Engineer: Which surface of the target does this minibinder cover?

Analyst: A patch of strands, helices and loops on a DUF1488 family protein from Paraburkholderia tropica. All structures and binding effects here are computed predictions, not measurements.

Engineer: The target sequence is: MLISFPADPLPQVNRRVLSFYVLVDSVDIVCEISFEALEDHFGVNTRSGQSVVDAFHAHREEFASLVGHTVSHRLHGRRCQIFSRDIVYARAERHA

The 73-residue starting binder is: MSVEERLSEFIAELREVKASGDKEALRRVLEKHRDIRRYLGERDPYFKSISIPIDDNAPSDLLEMAEMALDAQ

A model of the two together, with the target as the first chain:
């Protein structure tokens, strides 16, 4: 499974959700993660959309790993929603 | 009341439940908001994918699902 982040579209924030785009084996997928999960598991400052986007770029490697662990059971069409449970599970597998 | 307003109320109450850790309060919030949960389950393919067990993480996962549903409005 090959995971990469395309140059476009850029990560976007709407309300309290971060959307970012990934190529999974050359297939374009949109991933969504809530500010709640970002605050709880990445310590992200969610006061502004730009600070969330900046934090995404700072954690790119972990987000790629997270997508790799999550896409097989969270994908519906071309959309993949990621929850706190998925973050906890992915981190536990890294240390197993 | 609009779907957006109902979702906002649901999110606010889930946030309170998450902060308190009160499992009885979680059950009351879920029952109170049964109509919006059913509405979303009928329209959002992701909500139809029942993948969130009721455990200590349920308030976080439900809050996160609700935030994503509000974004889609």
């Amino acid at each position: 499974m090959l995971i990469s982040f395309p140059a476009d579209p850029l990560p976007q924030v709407n309300r309290r959700v971060l959307s970012f785009y990934v190529l999974v084996d050359s297939v374009d997928i949109v991933c969504e993660i809530s500010f709640e999960a970002l605050e709880d598991h990445f310590g992200v400052n969610t006061r502004s959309g730009q600070s969330v986007v900046d934090a995404f770029h700072a954690h790119r490697e972990e987000f790629a790993s997270l997508v790799g662990h999550t896409v097989s059971h969270r994908l519906h069409g071309r959309r993949c929603q990621i929850f706190s449970r998925d973050i906890v599970y992915a981190r536990a597998e890294r240390h197993a | 009341m609009s779907v957006e307003e109902r979702l906002s109320e649901f999110i606010a109450e889930l946030r309170e439940v998450k902060a308190s850790g009160d499992k009885e309060a979680l059950r009351r919030v879920l029952e109170k908001h049964r109509d919006i949960r059913r509405y979303l389950g009928e329209r959002d393919p992701y909500f139809k994918s029942i993948s969130i067990p009721i455990d200590d993480n349920a308030p976080s996962d439900l809050l996160e699902m609700a935030e994503m549903a509000l974004d889609a409005q």

Is predicted binding weaker or stronger with binder mutations R15→Y + E67→S?

Analyst: Far weaker. Binder R15 in helix 1 starts near target R16, while E67 in helix 4 forms a salt bridge with that arginine. The variant has no reliable pose. Losing the bridge may contribute, but the mutations are not separated. The starting sequence remains the working design.

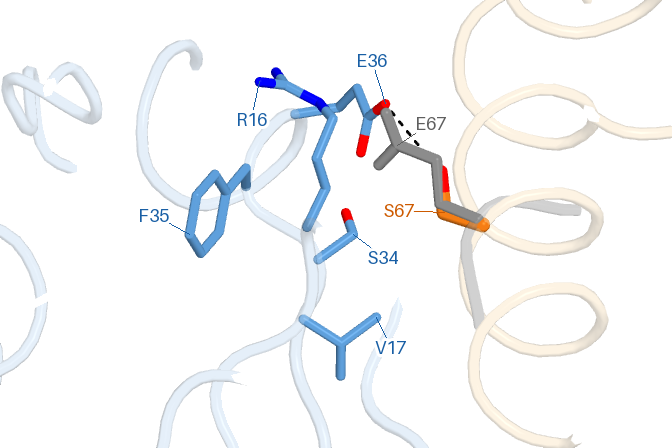
Binder E67→S near target R16, S34 and E36, with the old side chain gray, the new one orange and target residues blue. These views use one predicted model apiece and draw its polar contacts as dashes; the description keeps to bonds found in a majority of the models.

Engineer: Tell me whether the K18→E variant gains or loses predicted affinity.

Analyst: It loses a great deal. K18 in helix 1 forms salt bridges with target E36 and D40. Glutamate would face both acids with their own charge, which probably explains why no convincing complex emerges.

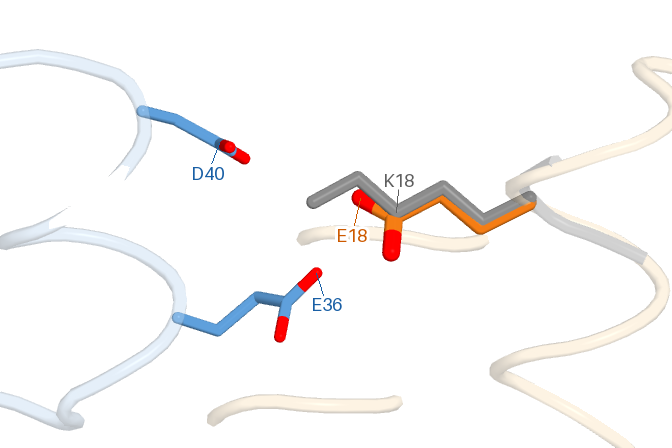
Binder K18→E, overlaid on the earlier pose, beside target E36 and D40.

Engineer: Does Y46→E reduce the modelled affinity?

Analyst: No, it leaves it about as is. Y46 in helix 3 lies against target R74, H76, Q81 and F83 and hydrogen-bonds to the Q81 backbone. Glutamate keeps the H76 contact and pairs with target R79, perhaps offsetting the lost packing. Tyrosine stays.

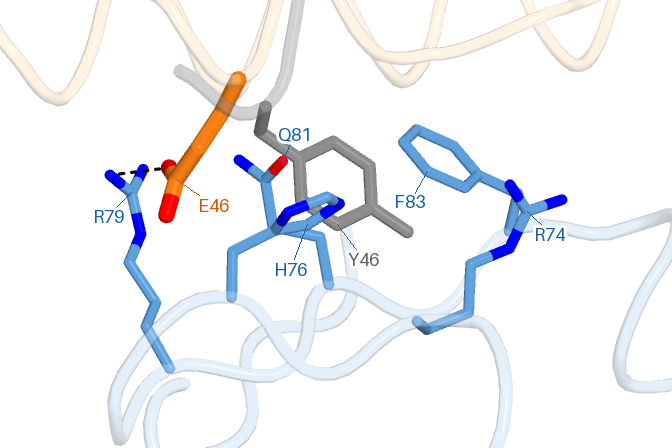
Binder Y46→E among target R74, H76, R79, Q81 and F83.

Engineer: Is K18→L + P45→D expected to retain less affinity than the working design?

Analyst: Yes, far less, and its placement is uncertain. Leucine cannot pair with target E36 and D40, while loop residue P45 only grazes target H76 to begin with. Both designs lacking K18 fare badly, suggesting its charge matters, though D45 could share the blame.

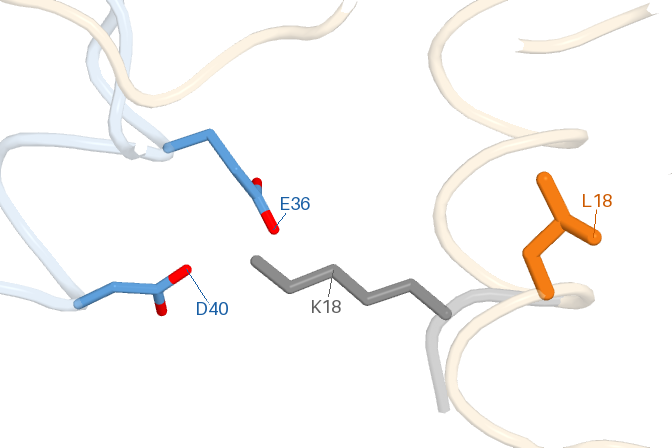
Binder K18→L, overlaid on the earlier pose, beside target E36 and D40.

Engineer: Weaker or stronger in the predictions: the binder with R15→V?

Analyst: Neither. Valine removes a positive charge near target R16 and makes no lasting contact. The binder's arginine stays but seems dispensable, so its loss alone hardly explains the outcome of R15→Y + E67→S.

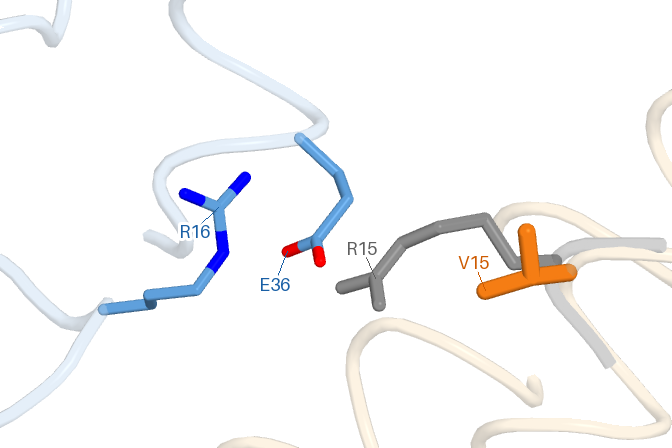
Binder R15→V with target R16 and E36.

Engineer: Does E67→N gain or lose computed affinity?

Analyst: It loses affinity. Asparagine replaces a like-charge encounter with target E36 by a hydrogen bond, but gives up the salt bridge to target R16 and contact with S34. Those appear to be worth more, consistent with the earlier serine design.

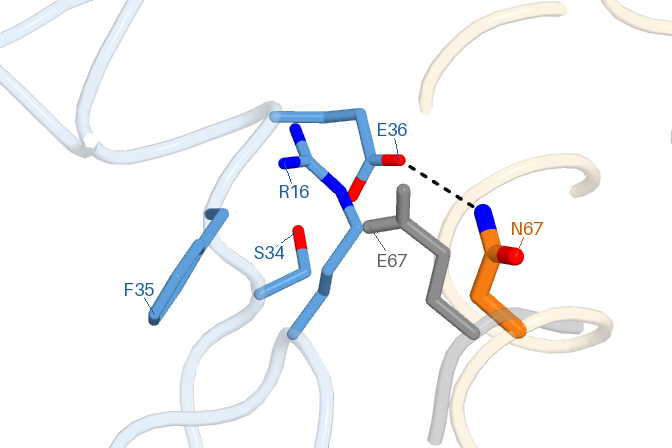
Binder E67→N near target R16, S34 and E36.

Engineer: Does L70→M reduce predicted affinity?

Analyst: No, it stays about level. Either hydrophobic side chain rests against target R15 from helix 4, and losing a backbone hydrogen bond to that residue has no evident cost. Leucine stays.

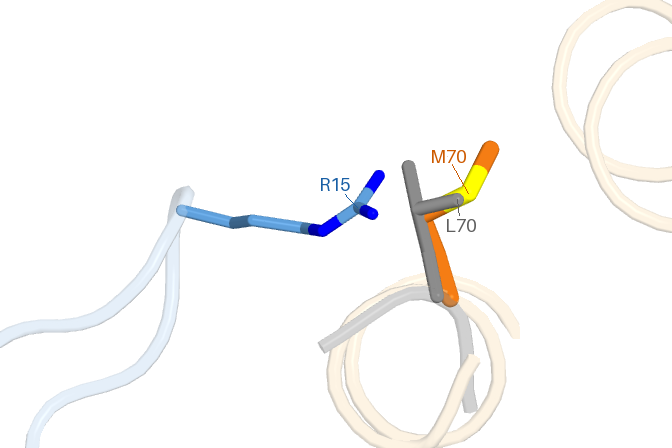
Binder L70→M beside target R15.

Engineer: Does the D71→A variant retain less modelled affinity?

Analyst: No, it holds more and becomes the working design. D71, late in helix 4, hydrogen-bonds to target N14 and touches V17, but sits close to the target's acidic E32. Alanine still touches N14 and V17 and bonds to N14 through its backbone. Relief of charge repulsion is the likely benefit.

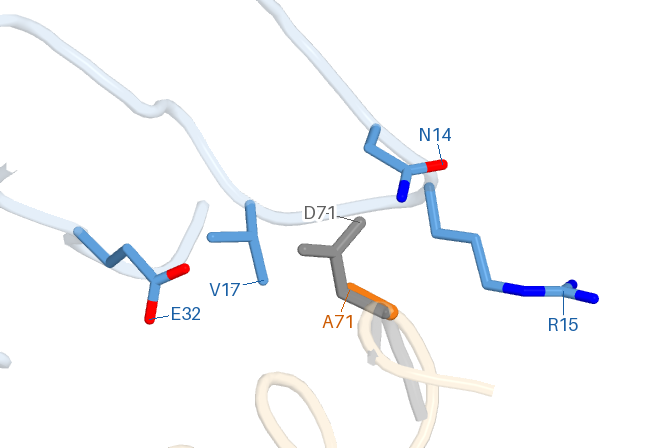
Binder D71→A with target N14, V17 and E32.

Engineer: Is binding expected to be weaker or stronger with M68→F?

Analyst: Neither. M68 in helix 4 already nestles among target V17, E32, I33, Q81 and F83. Phenylalanine keeps these and adds S34, while binder A71 loses its packing against target N14. The site seems to accept either large hydrophobic residue, and methionine stays.

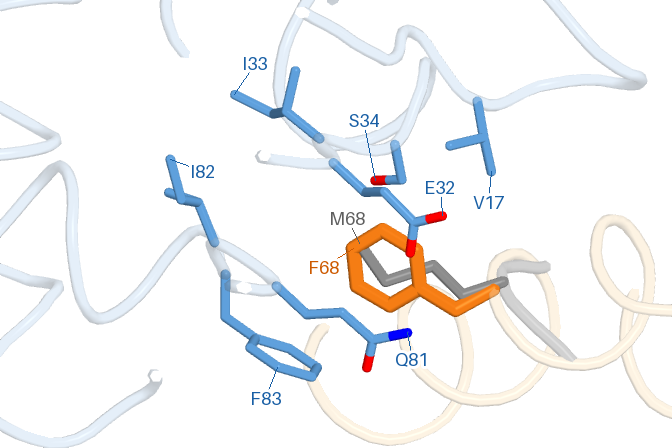
Binder M68→F among target V17, E32, I33, S34, Q81 and F83.

Engineer: With A71 in place, tell me whether Y46→E gains or loses predicted affinity.

Analyst: Neither; it is essentially unchanged. Here tyrosine touches target H76 and Q81. Glutamate keeps both, reaches F83, hydrogen-bonds to H76 and forms a salt bridge with R74. The extra contacts bring no clear advantage, so Y46 remains.

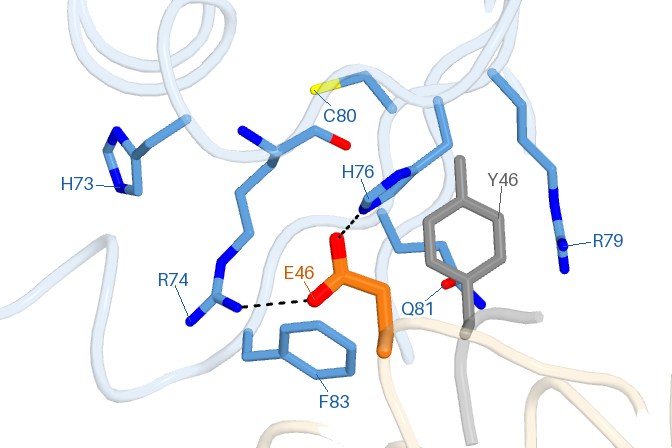
Binder Y46→E near target R74, H76, Q81 and F83.

Engineer: Does S49→E reduce the computed affinity?

Analyst: No, it raises it. S49 in helix 3 has no stable partner on the target. The longer glutamate forms a salt bridge with target R74 and both touches and hydrogen-bonds to H76. Binder Y46 and D61 also gain hydrogen bonds to the target backbone. An acid plausibly suits this basic patch, and E49 joins A71 in the working design.

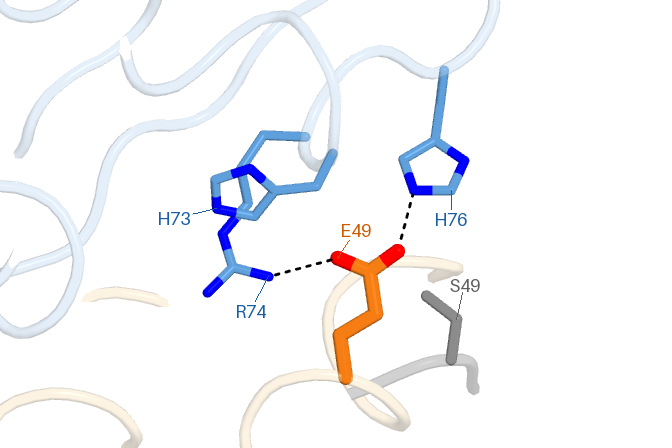
Binder S49→E near target H73, R74 and H76, with the earlier binder overlaid on the new pose.

Engineer: Does N57→V + L63→I retain less predicted affinity than that design?

Analyst: Yes, it retains less. Both positions lie in helix 4. Before and after, residue 57 just brushes target R85 and residue 63 leans on target E36. Contacts shift elsewhere, including binder Y46 losing its packing against target R74, but the local contacts do not explain the decline, and neither mutation is isolated.

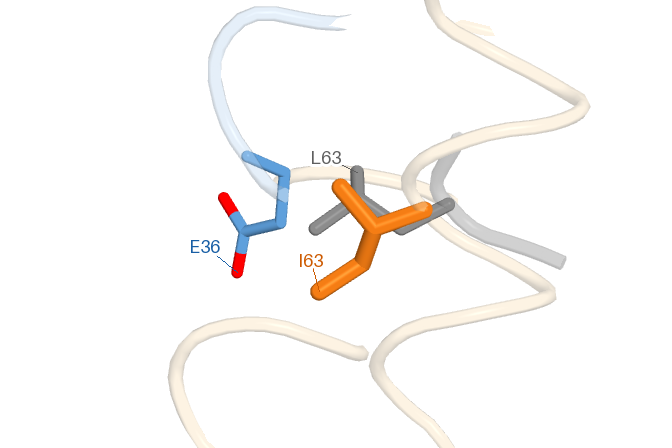
Binder L63→I beside target E36.

Engineer: Weaker or stronger, as modelled: the binder with I50→V?

Analyst: Neither. This helix 3 position touches target F83 with either side chain, so isoleucine's extra carbon appears to matter little. I50 stays.

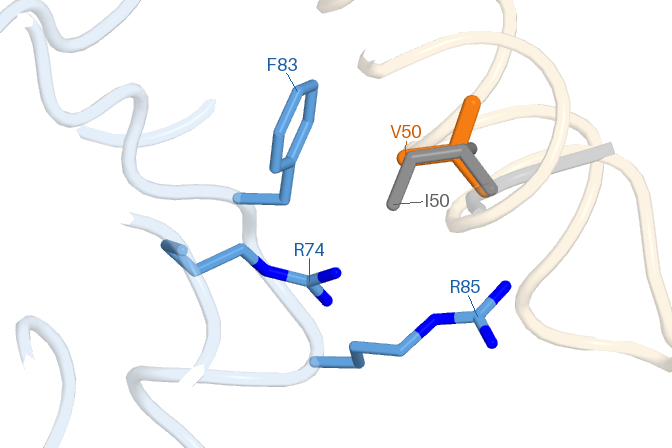
Binder I50→V with target R74, F83 and R85.

Engineer: Tell me whether E4→R + K48→D gains or loses expected affinity.

Analyst: It gains affinity, and both mutations enter the working design. Yet position 4 in helix 1 trades a salt bridge with target R15 for a like-charge approach, and position 48 in helix 3 has no persistent contact either way. Binder E49 and I50 gain contacts with target R85 as binder D55 loses its bridge there. The mutated residues' own contacts do not explain the gain.

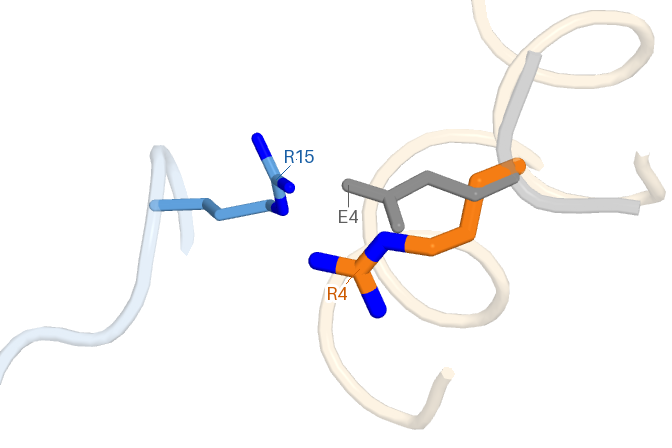
Binder E4→R beside target R15.

Engineer: Does P53→A + E64→A reduce predicted affinity?

Analyst: Yes, it reduces it. Loop residue P53 gives up only a glancing contact with target R85. E64 in helix 4 lies against target S34, A37, F83 and S84, hydrogen-bonding to both the side chain and backbone of S84, whereas alanine keeps only F83. That seems the likelier cause, though the mutations come together.

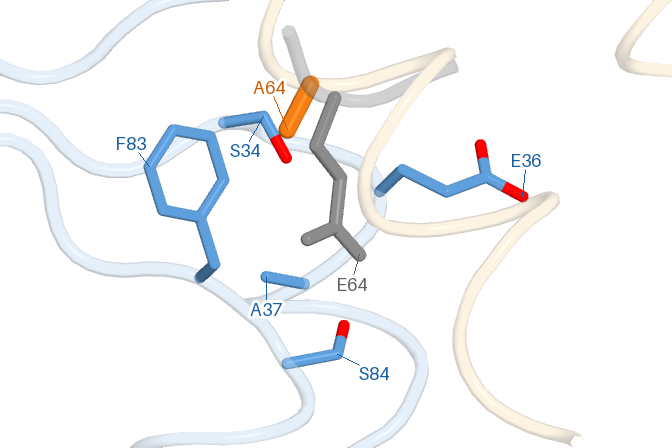
Binder E64→A among target S34, A37, F83 and S84.

Engineer: Does the R4→E variant retain less computed affinity than the working design?

Analyst: Yes, it retains less. The salt bridge to target R15 returns, but binder Y46 loses contact with target H76 and its hydrogen bonds to the R79 and Q81 backbone. Since D48 is unchanged, this supports a benefit from R4 itself, perhaps through how the whole binder sits. R4 stays.

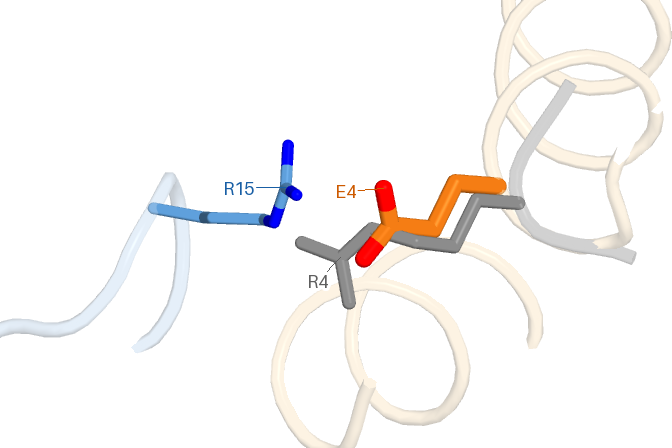
Binder R4→E beside target R15.

Engineer: Which design comes out best overall?

Analyst: The one carrying E4→R + K48→D + S49→E + D71→A. It is predicted to bind far better than the start, with a confidently modelled interface. Its sequence is: MSVRERLSEFIAELREVKASGDKEALRRVLEKHRDIRRYLGERDPYFDEISIPIDDNAPSDLLEMAEMALAAQ

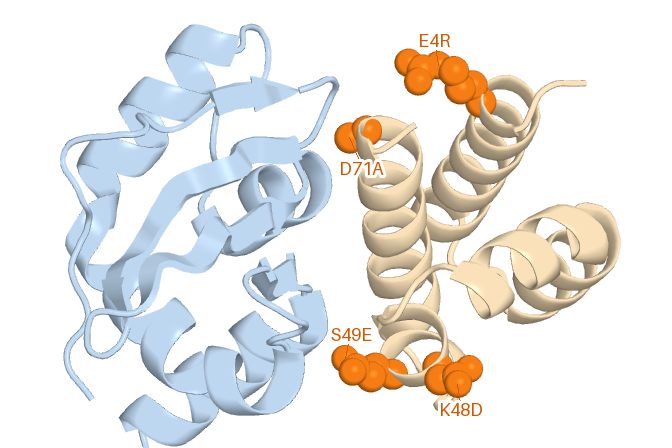
The final complex, with the target pale blue, the binder pale orange and side chains that differ from the start as orange spheres.

Engineer: So what does this target want from a binder?

Analyst: The predictions favor a hydrophobic center with matched charges around it. Binder I50, M65 and M68 cover target F83, with valine tolerated at 50 and phenylalanine at 68. Around them, the favored residues are lysine at 18 facing target E36 and D40, glutamate at 49 for target R74 and H76, glutamate at 67 for target R16, and probably glutamate at 64 for target S84. Position 46 accepts tyrosine or glutamate, and 71 does better with small, neutral alanine.

They argue against an acid at 71 near target E32, removing the positive charge at 18, or giving up the salt bridge at 67. At position 4 they prefer arginine to a salt-bridging glutamate, so each charge pair has to be judged together with the rest of the interface.